# Editing a minibinder against acyl carrier protein

The target is acyl carrier protein from Burkholderiales.

Target sequence: MNSIERLQDLIHDKFDVDKSKIDPDAPFADYDIDSLTLAELIFAIEDEFHVNVPDSAATSITTLRGLAQLLDELTSAQTA

Starting binder sequence: SGEQTEIAKLIVRSAKNKSTEQTKEWKNKFLELAKRSGRDPYVILDEVFDIAFELAEGESEKIKRHLKKLKQFIKLIVKKNQ

A model of the two together, with the target as the first chain:
């Protein structure tokens, strides 16, 4: 399962957002995920994937695709 | 204030419990407090989070990092409400 699909599942499971409404390229606000809900999502990602999301990166994320790209970068860095 | 302390306790509890519902609860209480007070919401936010960080002194670095993220993200909500 790719990172976008994993994140869509996580958002659906944690926040009851219909997966059909989770457009990876739309701003999170378009489907009622506010900044604080995004912080909760990032914390869940750090917990599940054992990564540390830098604060500067966390506050710059506006789309699911952007978050998925960040997750991919962080998990790739752990393969050493 | 005692209300700020109660909000700070909820912030720390929400982080420890990983509870979206508790997070929504303290967000709403904070926004209502800031609106009622007529004070600068950024100042109130700093005061509340100073208490939360004091309450969290004995907690893991993971919890403390979560609190930092919460503070940064609630600032974005405060900014949009300007």
């Amino acid at each position: 399962m790719n990172s976008i699909e994993r994140l869509q599942d996580l958002i659906h499971d944690k926040f009851d957002v219909d997966k059909s409404k989770i457009d990876p390229d739309a701003p999170f606000a378009d489907y009622d995920i506010d900044s604080l809900t995004l912080a909760e999502l990032i914390f869940a990602i750090e917990d599940e994937f054992h990564v540390n999301v830098p604060d500067s990166a966390a506050t710059s994320i506006t789309t699911l695709r952007g978050l998925a790209q960040l997750l991919d970068e962080l998990t790739s860095a752990q393969t050493a | 204030s005692g209300e700020q302390t109660e909000i700070a306790k909820l912030i720390v509890r929400s982080a420890k419990n990983k509870s979206t519902e508790q997070t929504k609860e303290w967000k709403n209480k904070f926004l209502e407090l800031a609106k009622r007070s007529g004070r600068d919401p950024y100042v109130i936010l700093d005061e509340v989070f100073d208490i939360a960080f004091e309450l969290a002194e004995g907690e893991s670095e993971k919890i403390k990092r979560h609190l930092k993220k919460l503070k940064q993200f609630i600032k974005l909500i405060v900014k949009k409400n300007q």

All structures and outcomes here come from computation, not from experimental measurement.

## Candidate 1: Gln72Leu + Ile77Phe + Lys80Glu

With the starting binder as the template, what do these helix 4 edits do?

Result: Predicted affinity increases greatly. Leu72 rests against target Asp55 and Thr59, where glutamine only grazed Thr59. Phe77 keeps the contact with target Leu36 and trades Ser35 for Asp34. Glu80 replaces an unengaged lysine and hydrogen-bonds to the side chain and backbone of target Ser35. The credit cannot be divided here, and all three edits enter the new template.

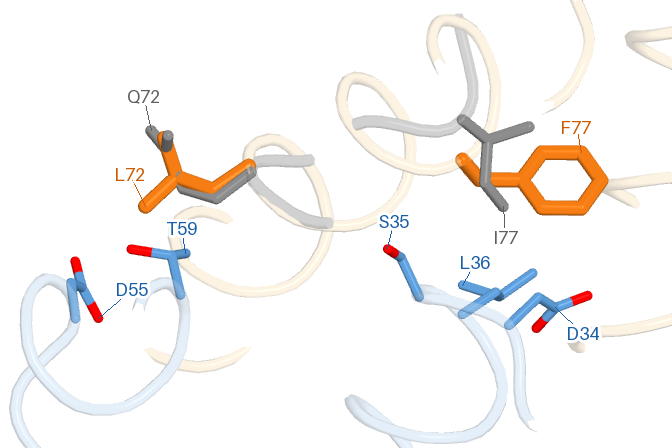
Ile77Phe and Gln72Leu, with old side chains gray, new ones orange, and target Asp34, Ser35, Leu36, Asp55 and Thr59 blue. In every panel, a dashed line is a polar contact in that particular model; the text counts only contacts that most of the models share.

## Candidate 2: His66Trp

How does a larger ring fare at this helix 4 position?

Result: The modelled interaction gets weaker. Both rings lie against target Phe43, so tryptophan adds bulk without finding a new partner. The contacts do not explain the loss, and His66 stays.

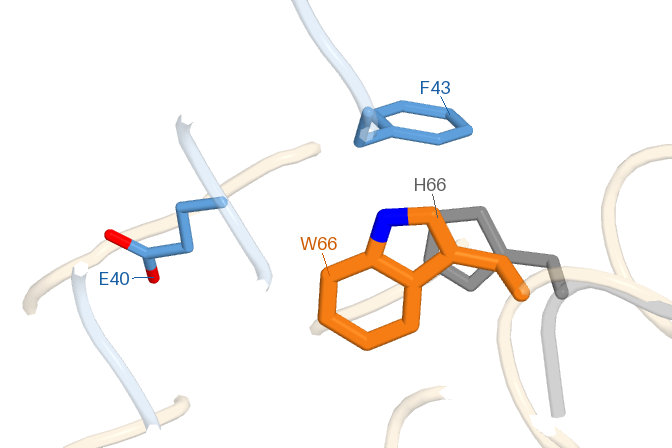
His66Trp beside target Glu40 and Phe43.

## Candidate 3: Lys18Tyr + Thr20Asn + Lys69Arg

What follows from editing a loop, helix 2 and helix 4 together?

Result: Computed binding goes down sharply, and the template stands. Tyr18 meets target Phe43 but gives up lysine's salt bridge to Asp47. Asn20 leaves target Glu40 for Phe15 and Thr37. Arg69 preserves the salt bridges to target Glu46 and Asp55 but loses Phe43, while binder Lys68 loses its bridge to Asp55. The missing charge pairs may contribute.

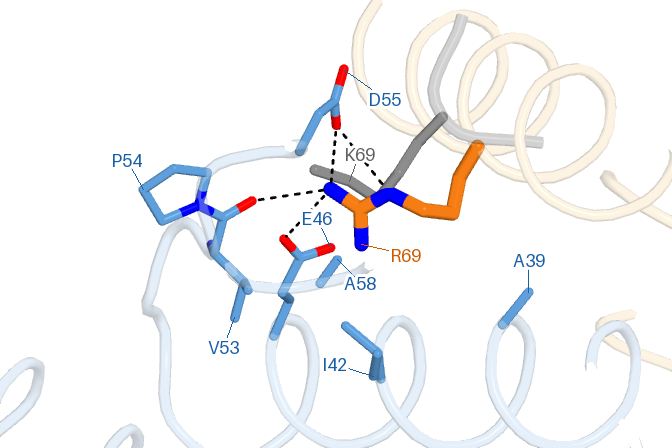
Lys69Arg among target residues including Glu46, Val53 and Asp55.

## Candidate 4: Thr23Lys + Leu72Thr + Phe73His

What happens when three interface residues become more polar?

Result: Predicted affinity is about the same, so the template is kept. His73 lacks phenylalanine's contacts with target Leu38 and Ile42, and Thr72 loses target Thr59. Lys23, however, forms a salt bridge to target Glu40, and binder Lys27 gains one to target Asp34. New charge pairs may offset the reduced packing.

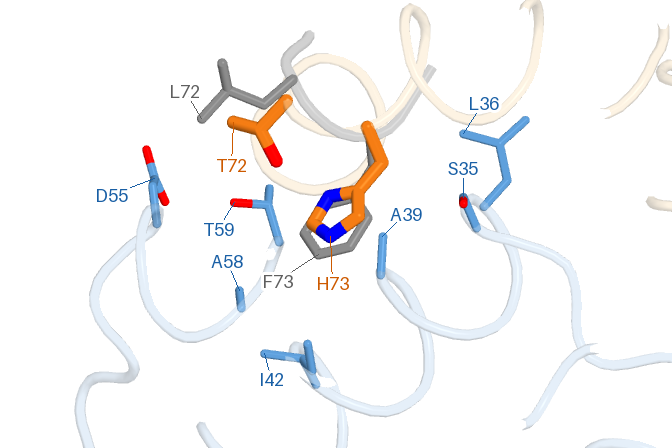
Phe73His and Leu72Thr with target residues including Ala39, Ile42, Asp55 and Thr59.

## Candidate 5: Leu76Met + Phe77Val + Glu80Val

How do methionine and two valines suit the end of helix 4?

Result: This candidate comes out far behind in the prediction and is dropped. Met76 and Val77 only brush the target, whereas leucine sat against its Thr59 and phenylalanine against its Asp34 and Leu36. Val80 cannot make glutamate's hydrogen bonds to target Ser35. Both kinds of loss probably matter.

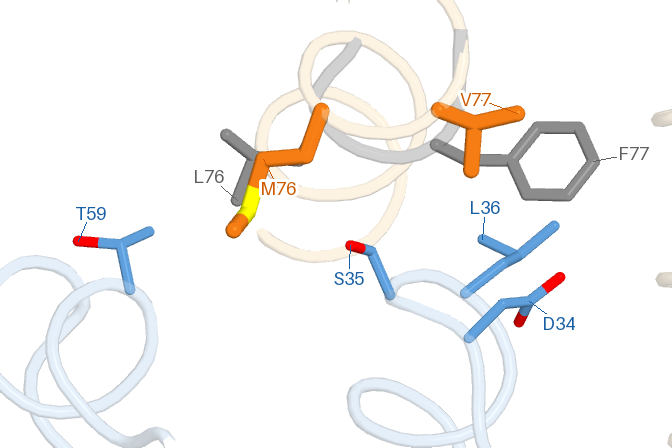
Phe77Val and Leu76Met near target Asp34, Ser35, Leu36 and Thr59.

## Candidate 6: Lys62Met + Leu70Phe + Ile74Tyr

What if helix 4 loses a charge and gains two rings?

Result: Predicted affinity is much lower, and no edit is kept. Met62 forfeits the salt bridge to target Asp47, while Phe70 meets target Phe43 just as leucine did. Tyr74 leans more fully on target Leu36, but binder Phe73 loses target Thr59. The lost charge, crowding, or both could be responsible.

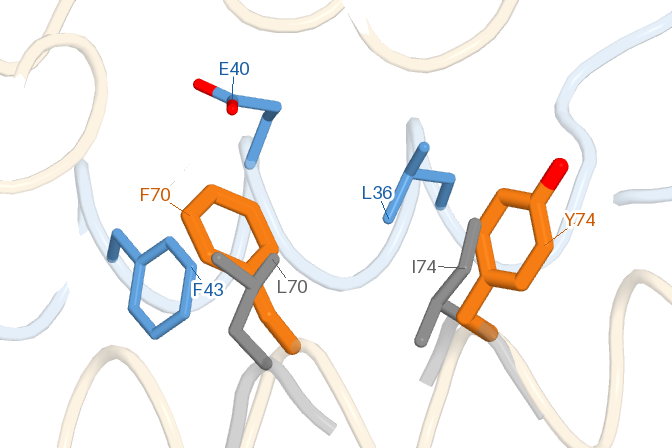
Leu70Phe and Ile74Tyr with target Leu36, Glu40 and Phe43.

## Candidate 7: Ile74Ala

What does trimming this helix 4 side chain do?

Result: The modelled interaction gets stronger, and Ala74 joins the template. Either residue only skims target Leu36, so direct contact does not explain the gain. Binder Lys27 acquires a salt bridge to target Asp34, suggesting that a small side chain lets neighbouring residues settle more favorably.

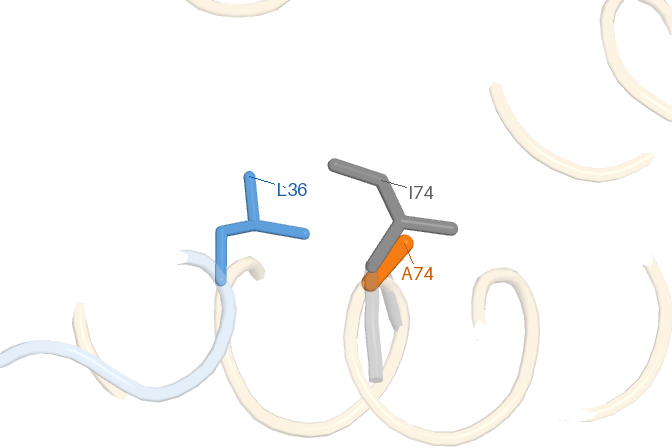
Ile74Ala beside target Leu36.

## Candidate 8: Lys18Gly

How does the template respond to removing this loop side chain?

Result: Predicted affinity decreases, so Lys18 remains. Glycine's backbone hydrogen-bonds to target Lys14, but the packing and salt bridge with target Asp47 disappear. That acidic residue appears better served by a long, positive partner.

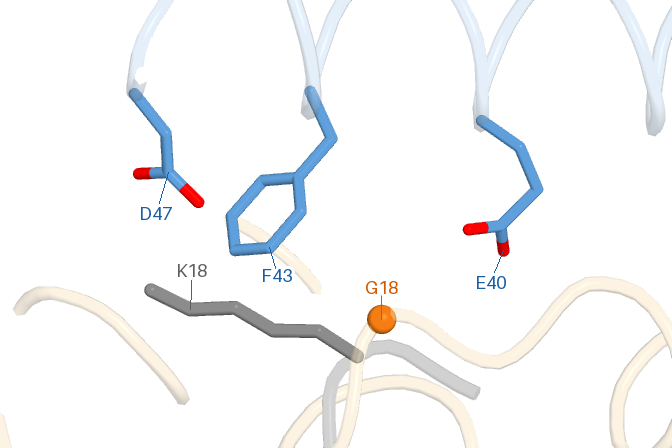
Lys18Gly with target Glu40, Phe43 and Asp47.

## Candidate 9: Phe77Thr

What comes of exchanging this ring for a small polar side chain?

Result: Computed binding goes down steeply. Thr77 still reaches target Leu36 but not Asp34, and new contacts from binder Phe73 and Leu76 do not compensate. The broad ring probably covers this patch as threonine cannot. Phe77 stays.

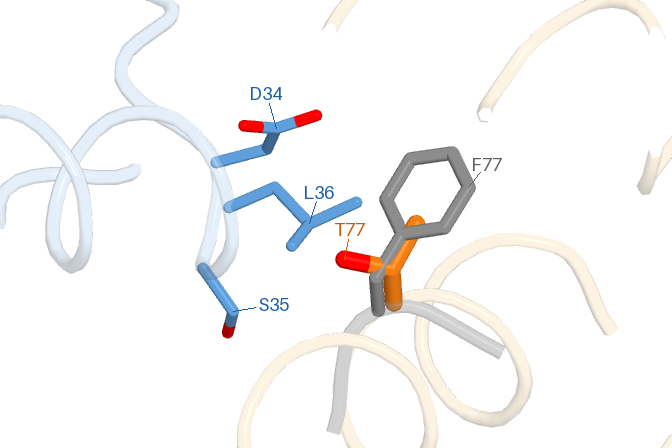
Phe77Thr near target Asp34, Ser35 and Leu36.

## Candidate 10: Glu25Lys

Does reversing this charge on helix 2 matter?

Result: Predicted affinity is essentially unchanged, and the edit is not adopted. Neither side chain has a lasting contact with the target. Positive charge without an acidic partner in reach seems to add little.

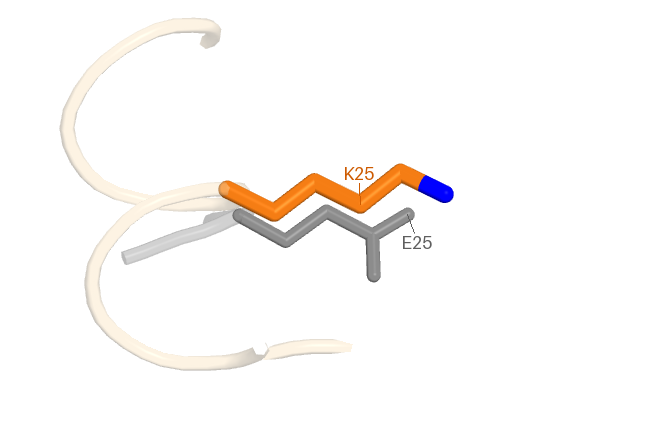
Glu25Lys, with no target residue close enough to draw.

## Candidate 11: Val43Glu + Glu57Arg + His66Asp

What do these charge edits on helices 3 and 4 do?

Result: The candidate comes out about level in the prediction, leaving the template in place. Binder positions 43 and 57 do not engage the target before or after. Asp66 retains histidine's contact with target Phe43 and sits near the like-charged Glu46, with no evident net penalty.

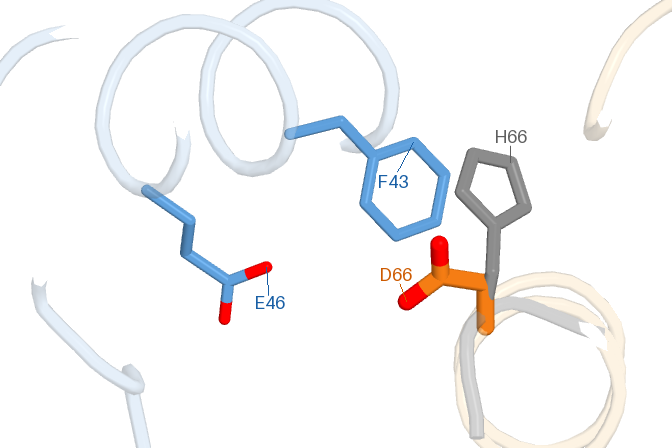
His66Asp beside target Phe43 and Glu46.

## Candidate 12: Lys18Thr + Leu72Pro + Phe77Leu

How do three smaller side chains compare with the template's?

Result: Predicted affinity is lower, and the edits are set aside. Thr18 loses the salt bridge to target Asp47. Pro72 gives up most of leucine's contact with target Asp55 and Thr59, and proline may also strain the helix. Leu77 keeps phenylalanine's partners. No single cause is isolated.

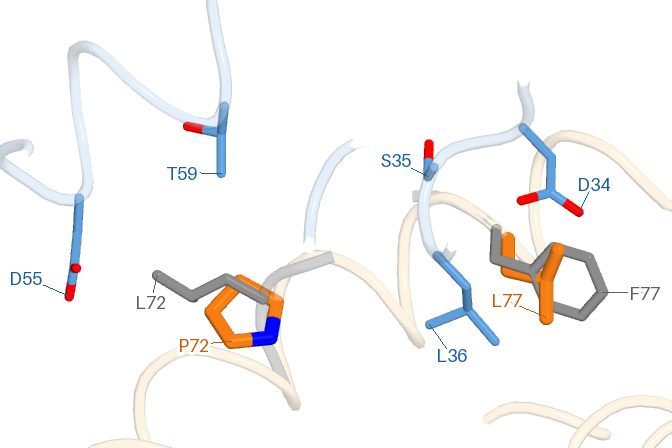
Phe77Leu and Leu72Pro with target Asp34, Ser35, Leu36, Asp55 and Thr59.

## Candidate 13: Lys68Arg + Phe77Leu + Glu80Ser

What if Leu77 comes with arginine and serine instead?

Result: The modelled interaction gets weaker, so the template holds. Leu77 again touches target Asp34 and Leu36, and Arg68 loses only a marginal contact with target Asp55. Ser80 no longer bonds to target Ser35, a likely cost that binder Arg65 may soften through new links to target Glu46 and Asn52.

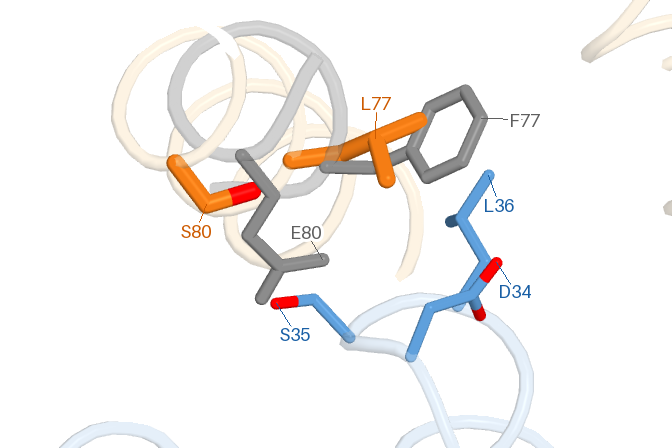
Phe77Leu and Glu80Ser near target Asp34, Ser35 and Leu36.

## Candidate 14: His66Glu

What does glutamate alone do at this position?

Result: Computed binding holds about steady, and His66 is retained. Glu66 loses the contact with target Phe43, but the binder also takes a different pose, so the tie says little about that contact's value.

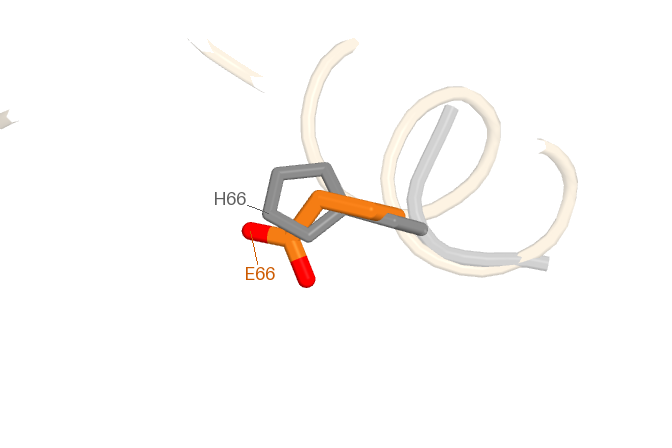
His66Glu, with the old binder laid onto the new pose and no target residue near enough to draw.

## Candidate 15: Glu80Gln

How does a neutral amide of similar size compare with the acid?

Result: Predicted affinity decreases sharply, and Glu80 stays. Gln80 still hydrogen-bonds to the side chain of target Ser35 but not to its backbone. Ser35 begins a target helix, where exposed backbone NH groups commonly welcome a negative charge, which may explain glutamate's advantage.

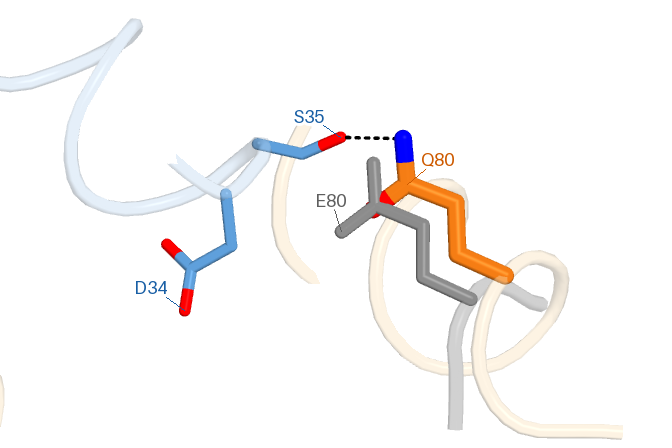
Glu80Gln beside target Asp34 and Ser35.

## Candidate 16: Glu80Asn

What about a shorter amide?

Result: Asparagine comes out far behind the template in the prediction and is not kept. Like glutamine, it holds the hydroxyl of target Ser35 and misses the backbone, again suggesting that the hydroxyl bond alone is insufficient.

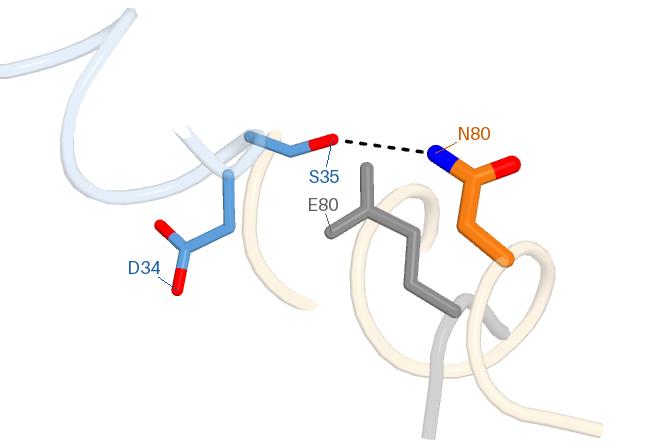
Glu80Asn beside target Asp34 and Ser35.

## Candidate 17: Lys18Ser + Thr20Asp + Phe73His

How does His73 fare alongside serine and aspartate?

Result: The modelled interaction gets much weaker, and the template is unchanged. In a different pose, Ser18 loses target Asp47 and Asp20 loses target Phe15. His73 touches target Ser35 and Leu36, hydrogen-bonding to the serine, but leaves phenylalanine's largely nonpolar site. Since candidate 4 tolerates His73, that edit cannot simply take the blame.

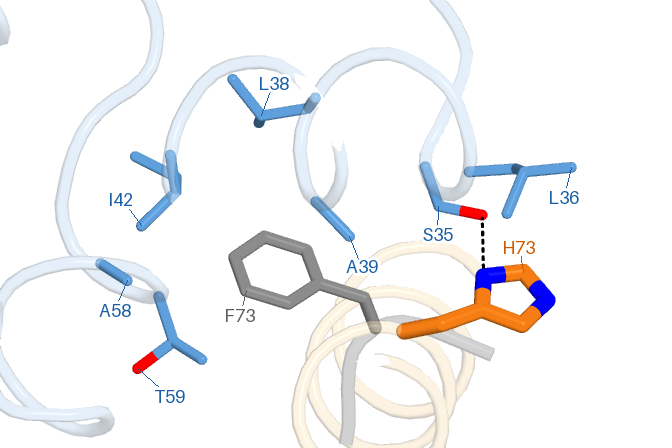
Phe73His with target Ser35, Leu36, Leu38, Ala39, Ile42, Ala58 and Thr59.

## Candidate 18: Lys62Glu + Phe77Val + Glu80Asp

What follows from reversing one charge and shortening two side chains?

Result: Predicted affinity is far lower, and the edits are discarded. The pose shifts, and binder positions 62 and 18 both lose their salt bridges to target Asp47. Val77 leaves target Asp34 and Leu36. Asp80 bonds to target Ser35 but misses its backbone, hinting that reach matters as well as charge.

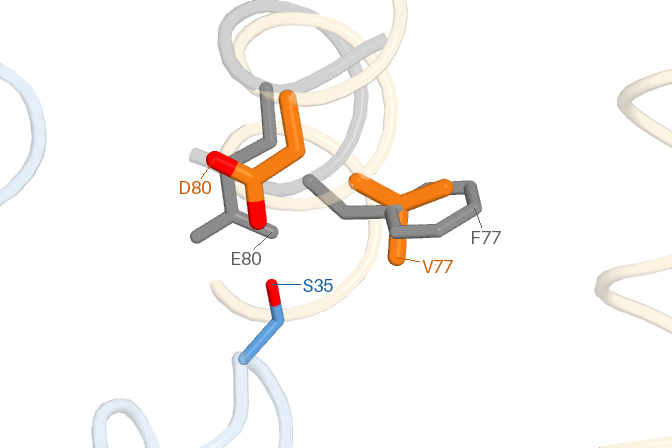
Glu80Asp and Phe77Val near target Ser35, with the old binder laid onto the new pose.

## Final design: Gln72Leu + Ile74Ala + Ile77Phe + Lys80Glu

Candidate 7, which includes the edits of candidate 1, ranks best in the series, with much higher predicted affinity than the starting binder and a confidently modelled interface.

Final binder sequence: SGEQTEIAKLIVRSAKNKSTEQTKEWKNKFLELAKRSGRDPYVILDEVFDIAFELAEGESEKIKRHLKKLKLFAKLFVKENQ

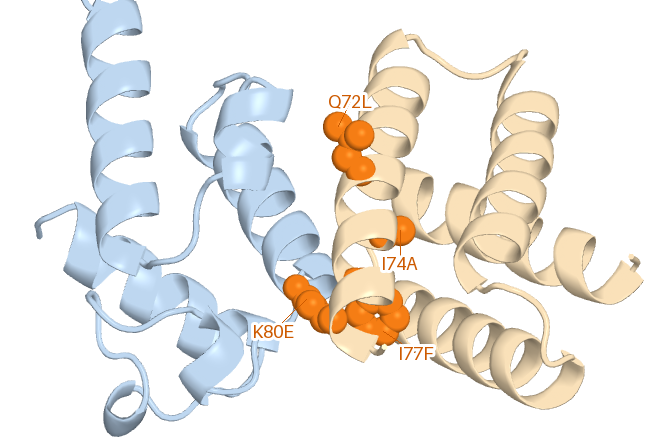
The final complex, with the target pale blue, the binder pale orange and side chains that differ from the start as orange spheres.

## What this target wants from a binder

The predictions most clearly favor two residues near the end of helix 4: glutamate at 80, with the charge and reach to engage the backbone of target Ser35, and phenylalanine at 77, covering target Asp34 and Leu36. They also prefer alanine to isoleucine at binder position 74.

Nonpolar packing carries much of the remaining modelled interface. Phe73 sits among target Leu38, Ala39, Ile42 and Ala58, Leu72 and Leu76 meet target Thr59, Leu70 meets target Phe43, and Trp26 meets target Leu36. Around them, binder lysines pair with target acids: Lys18 and Lys62 with Asp47, Lys27 with Asp34, and Lys69 with Glu46 and Asp55. Of these packing and pairing residues, only Lys18 is tested alone.

The predictions argue against neutralizing or shortening Glu80, shrinking Phe77, removing the Lys18 side chain, or placing tryptophan at binder position 66. Charge edits away from the interface bring no evident predicted benefit.